# Fitting a helical minibinder to a carboxymuconolactone decarboxylase-like domain

This site posed a problem of mixed chemistry: aromatic and aliphatic side chains on the target's helices lay beside polar groups and charged loops. Covering such a surface means burying nonpolar atoms while compensating any polar group that loses its water. The target was a carboxymuconolactone decarboxylase-like domain-containing protein, and the binder was a helical miniprotein of 91 residues.

Target sequence: MKSRIDSPATIVPDATQALQALGKALFASAEQAGIPKRTLFLAYLRASQINGDSVCVDLHSRNALATGESAERLLAVSAWRETQYFNDSERSTLALSEAVTRLNDRVDPVPDEIFNEAARHFDVQALATLIAGISTANLWNRLNVSTRQIVTVSESK

Starting binder: SEKEEFMRRMARKLFRVFQAALFTGADGGDEELSGILDRILDLFREYYRVKRELDAAGDGGNAEELLEEAYQLAKQIMALADEFFRVLASR

Here is the predicted structure of the unmutated complex.
């Protein structure tokens, strides 16, 4: 299946430069706030699964493995509630990622029980960074899905 | 054409560079990776300018000259993209 147009990221260079600056700022903030890379990739992977973005499912899975994540944990992400692989902090992150991704699914899309649980594990800076990171992952998912970007076997990383 | 196929391959590789940089923070504290990315972005702007002119020319005007210019820029971008991943893998 072919993509429709090239990715907006390759067509609109000034927008791409702004996105790179955003990514740099969020990464710096995550380091300062002590958010493990493992936790970020779990959130990004879960959002990408929900949005059906095969490119980012591959990307975030490979990035997680490169930082020492286990294949067993990654395979379990789509069913994380029903497994014992994830600690409370990671579970709060996964729940938050789902809620932020599914904003149109219900009247109160990010309810207090999800937000407050994440707030128990992440201070204000960390939580803001996590939410912005999940939002950025969703942005990139939308660029890929709307233009039908796919992972091909010959080009996988 | 071979040039157009190369340019499509370059665009796909460049997209992977942007994804890697965005979500791993690879360039955010690594001056070498950041420098490579900055050079890629500069060449990317010029490539896109030339590509827009090429698309507007269709098969007329100076299309052959524009295609050659775009192809040469794409070769430079591909070399930098390969360097980016080579340096990234060494970290």
């Amino acid at each position: 299946m072919k993509s429709r147009i090239d990715s907006p990221a390759t067509i609109v260079p000034d927008a791409t430069q702004a996105l790179q600056a955003l990514g740099k700022a969020l990464f710096a903030s995550a380091e300062q706030a002590g958010i493990p890379k493992r936790t970020l990739f779990l959130a990004y992977l879960r959002a990408s699964q929900i949005n059906g973005d095969s490119v980012c499912v591959d990307l975030h899975s490979r990035n997680a493995l490169a930082t020492g994540e286990s294949a067993e944990r990654l395979l379990a992400v789509s069913a994380w509630r029903e497994t014992q692989y994830f600690n409370d902090s990671e579970r709060s992150t996964l729940a938050l990622s789902e809620a932020v991704t599914r904003l149109n699914d219900r009247v109160d899309p990010v309810p207090d029980e999800i937000f407050n649980e994440a707030a128990r594990h992440f201070d204000v800076q960390a939580l803001a960074t996590l939410i912005a990171g999940i939002s950025t992952a969703n942005l990139w998912n939308r660029l890929n899905v709307s233009t039908r970007q796919i992972v091909t076997v010959s080009e996988s990383k | 054409s071979e040039k157009e196929e190369f340019m499509r391959r370059m665009a796909r590789k460049l997209f992977r560079v942007f994804q890697a940089a965005l979500f791993t923070g690879a360039d955010g504290g690594d001056e070498e990776l950041s420098g490579i990315l900055d050079r890629i972005l500069d060449l990317f702007r010029e490539y896109y300018r030339v590509k827009r002119e090429l698309d507007a020319a269709g098969d007329g005007g100076n299309a052959e000259e524009l295609l050659e210019e775009a192809y040469q820029l794409a070769k430079q971008i591909m070399a930098l993209a390969d360097e980016f991943f080579r340096v990234l893998a060494s970290r």

Every structure and outcome here was computed, and none was confirmed by experiment. Each variant was made from the working design, the best up to that point, and compared with it.

## 1. F15N/L22Y

Both changes lay in the binder's first helix. F15 had rested against target S7, A9, T10, W140 and N144, and binder L22 against target T136 and W140. With F15N/L22Y in the binder, predicted affinity rose, and this variant became the working design.

N15 formed hydrogen bonds to target S7 and N144. Y22 kept the leucine's partners, added target L19, L22 and G23, and made a hydrogen bond to T136 and a backbone one with Q20. Nearby, binder Q19 lost its hydrogen bond to target W140. An amide may have suited the polar patch while a ring covered more of the target helix, but neither change was tested alone.

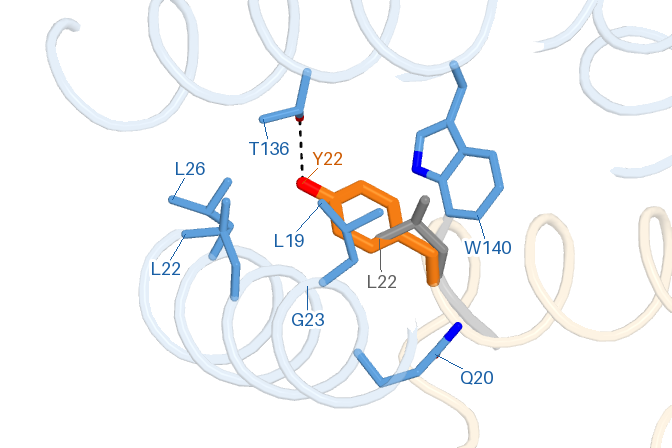
L22Y with target L19, Q20, G23, T136 and W140, showing the old side chain in gray, the new one in orange and target residues in blue. Throughout, dashed lines are the polar contacts of just the one model drawn; the discussion ignores those that don't recur across predictions.

## 2. F23V

Binder F23, near the end of the first helix, sat among target Y44, H60, A137 and W140. Introduced into the working design, F23V produced a loss in predicted binding and was set aside.

Valine touched only target F41 and H60. Its short, branched side chain probably could not fill the largely aromatic pocket that the ring had occupied.

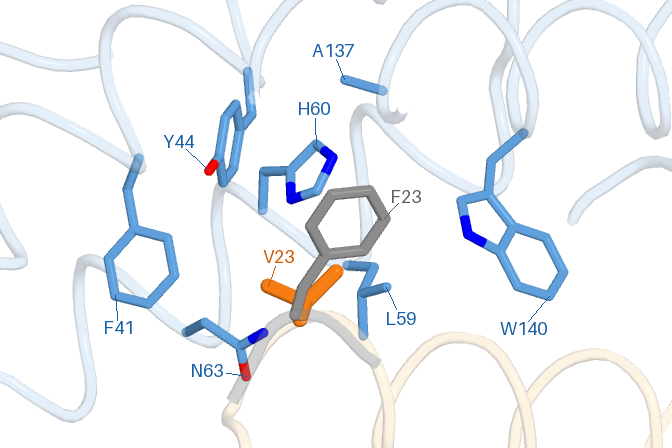
F23V with target F41, Y44, H60, A137 and W140.

## 3. Q19W

Binder Q19, in the first helix, lay against target W140 and hydrogen-bonded to N144. The computed reading of Q19W was a large loss in affinity, so glutamine stayed.

Tryptophan contacted target V55, L59 and W140 but gave up the hydrogen bond. The wider contact did not explain the loss, although the bulky, rigid indole may have been hard to accommodate here.

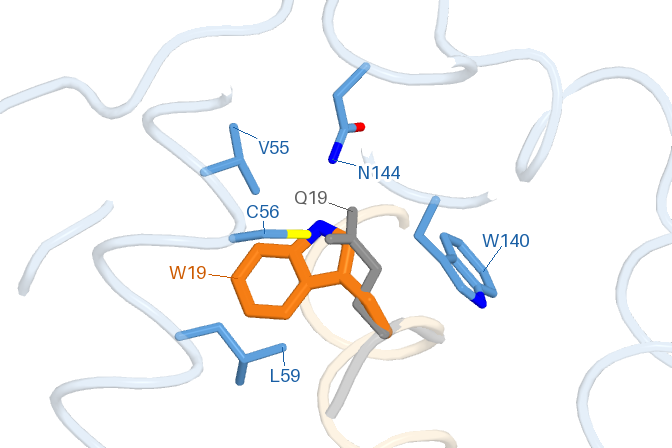
Q19W with target V55, C56, L59, W140 and N144.

## 4. D27L

Binder D27, in the loop after the first helix, only grazed target Q20 and K24. As a result of D27L, predicted affinity was gained, and the change was carried forward.

Leucine made similarly faint contact, now with target F27 and K37, so the contacts offered little explanation. One possibility is that a neutral side chain was cheaper to shield from water than a carboxylate with no firm partner.

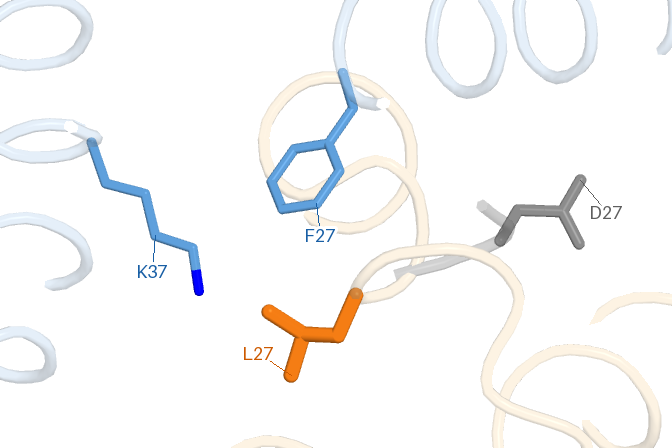
D27L with target F27 and K37, the old binder laid onto the new pose.

## 5. R12D

Binder R12, in the first helix, leaned on target E155 and formed a salt bridge with it. R12D seemed neutral for modelled binding and was not kept.

Aspartate just brushed target Q149, while binder R16 picked up a salt bridge with E155. That handover may have cushioned the charge reversal, or the original bridge may have contributed little.

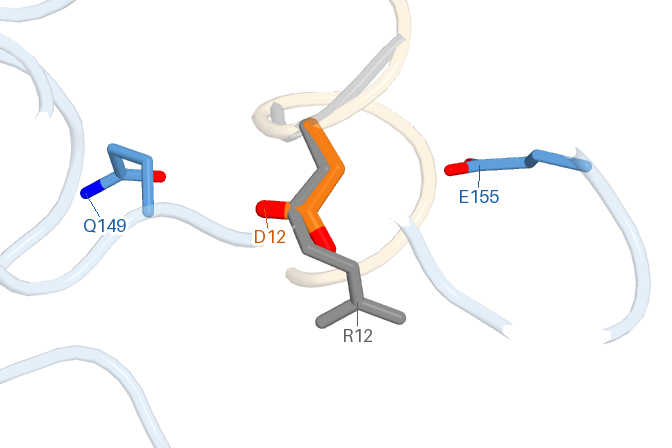
R12D with target Q149 and E155.

## 6. F44A

Binder F44, in the second helix, pressed against target T10 and P13. The F44A variant's predicted grip was far tighter than before, and it became the working design.

Alanine retained only target P13. Binder L41 now also reached that proline, and binder R12 reached target T152. The ring had perhaps kept the two surfaces from settling together, in which case removing it would have benefited its neighbours.

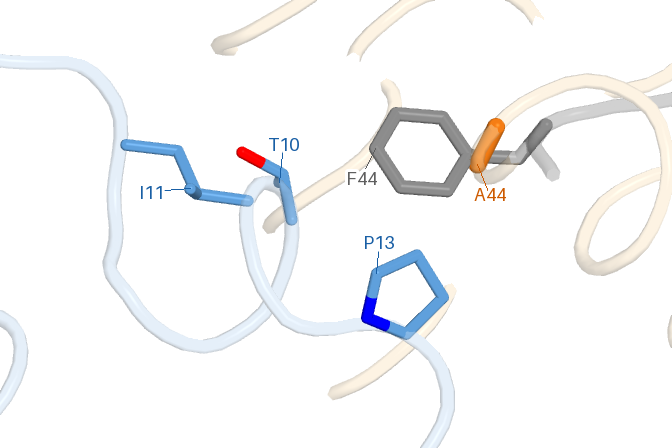
F44A with target T10, I11 and P13.

## 7. F18Y

Binder F18, in the first helix, contacted target A9, T10, T16 and W140 and had a backbone hydrogen bond with Q20. When the binder carried F18Y, its expected affinity held steady, and phenylalanine was retained.

Tyrosine reproduced the same contacts. Its hydroxyl found no new partner on the target, suggesting that the shared ring supplied what the position needed.

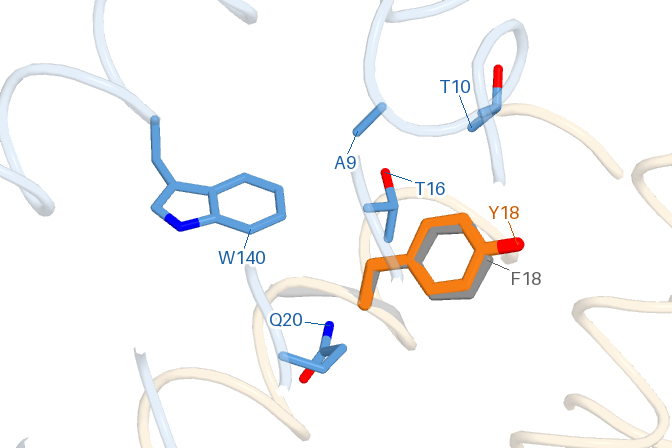
F18Y with target A9, T10, T16, Q20 and W140.

## 8. F23V/A44G/R45M

Binder F23 occupied the pocket of target Y44, H60, A137 and W140. In the second helix, binder A44 and R45 both touched target P13, and the arginine also made a salt bridge with D14 and a hydrogen bond to Q17. Together, the changes produced a large loss in predicted binding and were dropped.

V23 again reached only target F41 and H60, G44 scarcely met target P13, and M45 kept the proline contact without the polar bonds. Binder L41 also lost touch with the proline. F23V had been unfavorable alone. The lost salt bridge or glycine's weak helix propensity may have deepened the loss, but their shares could not be separated.

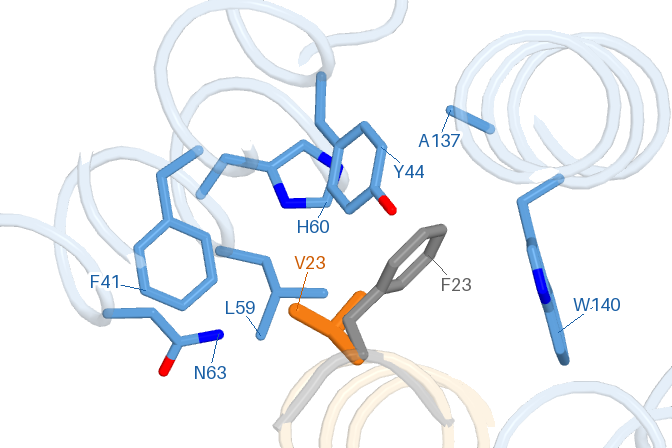
F23V with target F41, Y44, L59, H60, A137 and W140.

## 9. R16A/F23Y/T24G

Along the first helix, binder R16 bridged to target D58 while lying near the like charge of R62. Binder F23 filled its pocket, and binder T24 skimmed target F27 and N63. The prediction for R16A/F23Y/T24G read as no real difference in affinity, leaving the working design unchanged.

Y23 kept the ring's partners and added target L59, whereas A16 and G24 had no stable contact. The pocket appeared to accept another aromatic residue, though gains and losses among the changes could have cancelled.

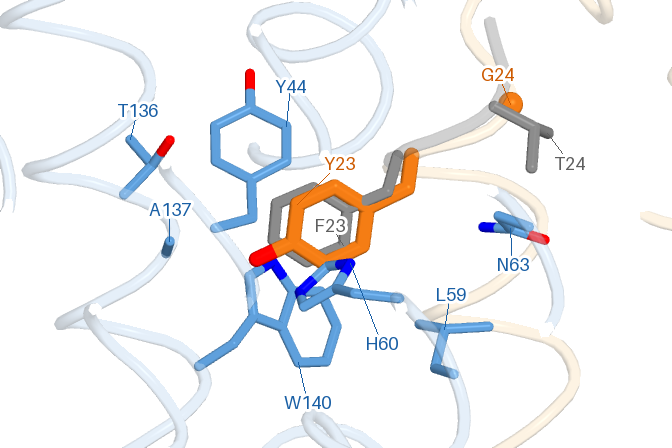
F23Y and T24G with target Y44, L59, H60, N63, A137 and W140.

## 10. Y22E

Binder Y22 lay across target L19, G23, T136 and W140, with a hydrogen bond to T136 and a backbone one with Q20. With Y22E, computed affinity was neither gained nor lost, and tyrosine stayed.

Glutamate still touched target L19, T136 and W140, and hydrogen-bonded to the backbone of Q20 and G23. Its methylene groups and polar tip may have substituted for the ring and hydroxyl.

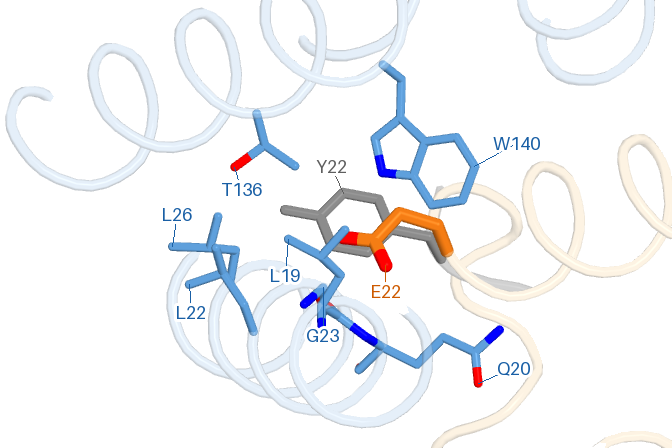
Y22E with target L19, Q20, G23, T136 and W140.

## 11. R12Q

Binder R12 now contacted target T152 as well as its salt-bridge partner, E155. R12Q appeared to leave predicted binding where it was and was not adopted.

Glutamine stayed against target E155 without the charge pairing. No replacement bridge appeared this time, which suggested that the original was worth little, as is common for ion pairs exposed to water.

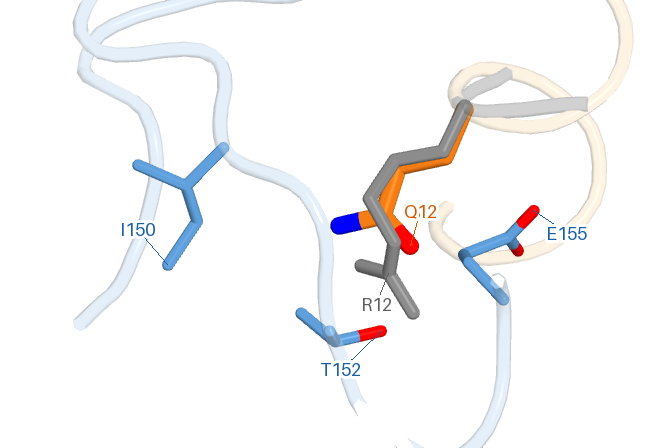
R12Q with target I150, T152 and E155.

## 12. R12F

R12F put an aromatic ring in place of the same binder arginine, beside target T152 and E155. The variant's modelled grip was no tighter or looser than before, so arginine remained.

Phenylalanine lay against target V55, I150, V151 and E155. Acidic, neutral polar and aromatic replacements had all fared alike, suggesting that contact with this mostly loop-formed surface mattered little.

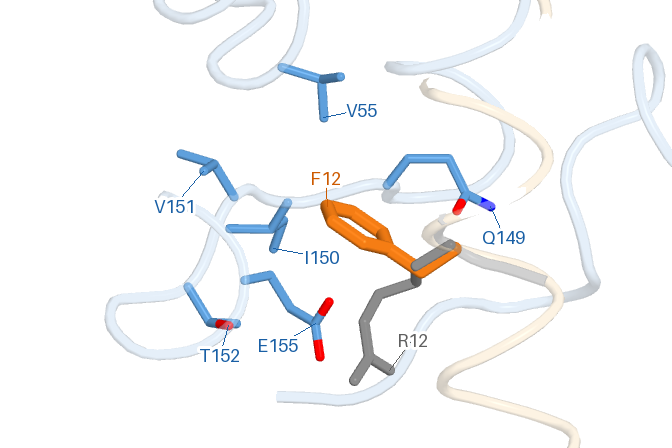
R12F with target V55, I150, V151, T152 and E155.

## 13. N15S/Y22M

Binder N15 hydrogen-bonded to target S7 and N144, while binder Y22 covered target L19, G23, T136 and W140. When the binder carried N15S/Y22M, predicted affinity fell, and the pair was discarded.

Serine lost the asparagine's hydrogen bonds and only brushed target S7 and T10. Methionine preserved the tyrosine's packing but not its hydrogen bond to target T136. Since position 22 had tolerated glutamate, the shortened reach at 15 was the likelier cause, though no variant isolated it.

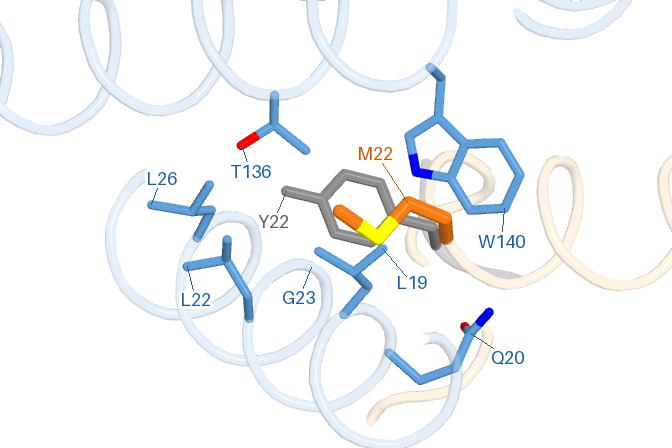
Y22M with target L19, Q20, G23, T136 and W140.

## 14. A11H/R16Y

In the first helix, binder A11 touched target D6, and binder R16 paired with target D58 near R62. Placed in the working design, A11H/R16Y produced no net change in computed binding and was not carried forward.

H11 added contact with target T10 and hydrogen bonds to Q149 and the S7 backbone. Y16 met target V55, D58 and L59, hydrogen-bonding to D58. These additions may only have repaid the lost salt bridge and the cost of stripping water from polar groups.

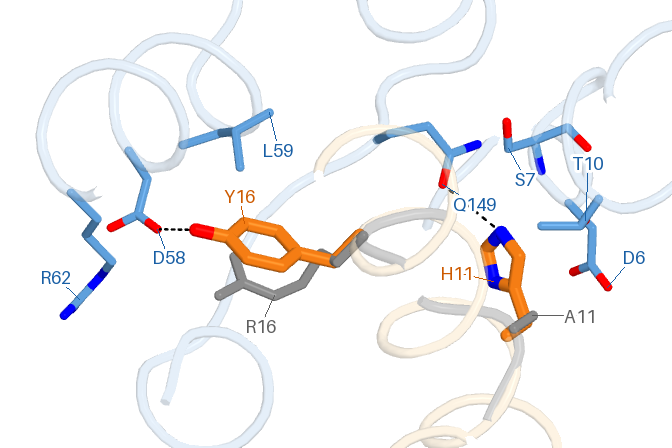
R16Y and A11H with target D6, S7, T10, D58, L59, R62 and Q149.

## 15. Q19L/G28V/E64D

Binder Q19 touched target W140 and hydrogen-bonded to N144. In the binder's loop, G28 hardly reached target K24, and in its third helix E64 had no lasting target contact. The computed reading of Q19L/G28V/E64D was a gain in affinity, and all three changes entered the working design.

Binder L19 nestled against target C56, L59 and W140. V28 met target K24 and F27, and binder L27 gained contact with K24 too, while D64 stayed out of the interface. Leucine may have fitted where tryptophan had been too bulky, and valine may have helped seat the loop, but the gain could be assigned only to the set.

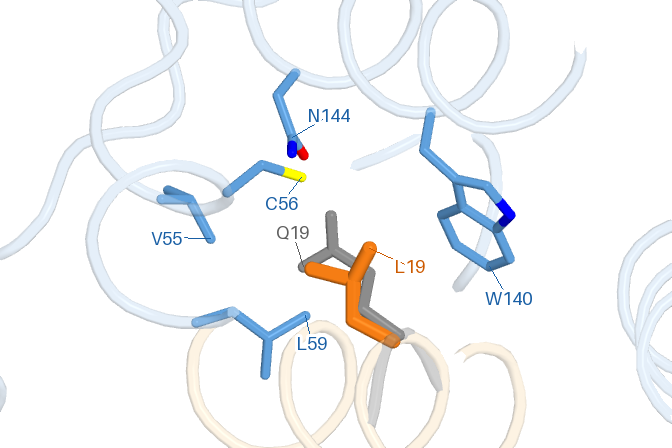
Q19L with target V55, C56, L59, W140 and N144.

## 16. Y22F

Binder Y22 rested on target L19, Q20, G23, T136 and W140 and hydrogen-bonded to T136. As a result of Y22F, predicted affinity was essentially unchanged, and tyrosine was kept.

Phenylalanine maintained the packing and the backbone bond with target Q20, added target L22, and lost the bond to T136. The hydroxyl therefore seemed dispensable.

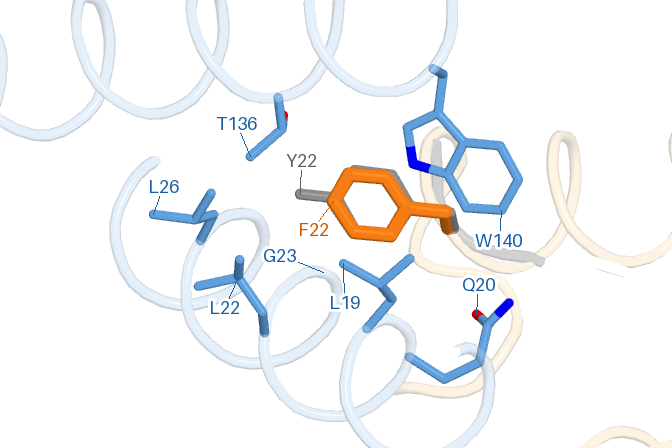
Y22F with target L19, Q20, L22, G23, T136 and W140.

## The best design and what the predictions favor

The best design carried F15N/Q19L/L22Y/D27L/G28V/F44A/E64D. It ranked far above the start, and its interface was predicted with confidence.

Final binder: SEKEEFMRRMARKLNRVFLAAYFTGALVGDEELSGILDRILDLAREYYRVKRELDAAGDGGNADELLEEAYQLAKQIMALADEFFRVLASR

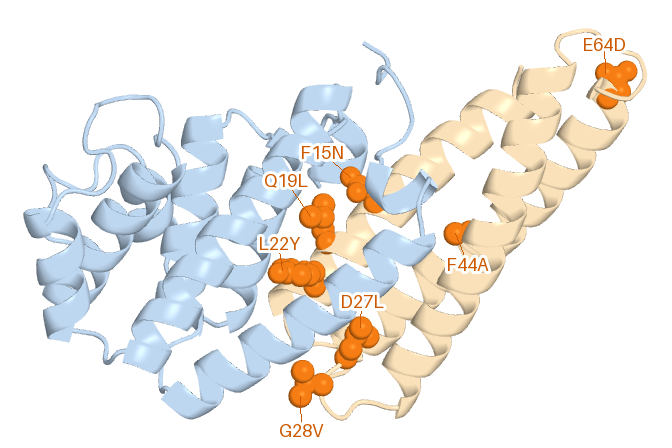
The whole final complex, with the target in pale blue, the binder in pale orange and side chains that differ from the start as orange spheres.

The predictions favor a first helix that gathers binder positions 18, 19, 22 and 23 around target W140. Position 23 calls for an aromatic ring to reach target Y44, H60 and A137, and position 18 takes phenylalanine or tyrosine. Position 22 accepts tyrosine, phenylalanine or glutamate, each spanning target L19, T136 and W140. Leucine at binder position 19 and an asparagine at 15 that reaches target S7 and N144 are also favored, although both were tested only alongside other changes.

Around this core, the predictions favor nonpolar loop residues at binder position 27 and, less certainly, 28, and they strongly prefer alanine to phenylalanine at 44, opposite target P13. Binder R45 is worth retaining for its bonds to target D14 and Q17, though its own contribution is unresolved. Position 12 tolerates varied chemistry, and extra contacts from 11 and 16 brought no computed benefit. The choices to avoid are valine at 23, tryptophan at 19, a bulky ring at 44 and the N15S/Y22M pair, with glycine at 44 and methionine at 45 also suspect.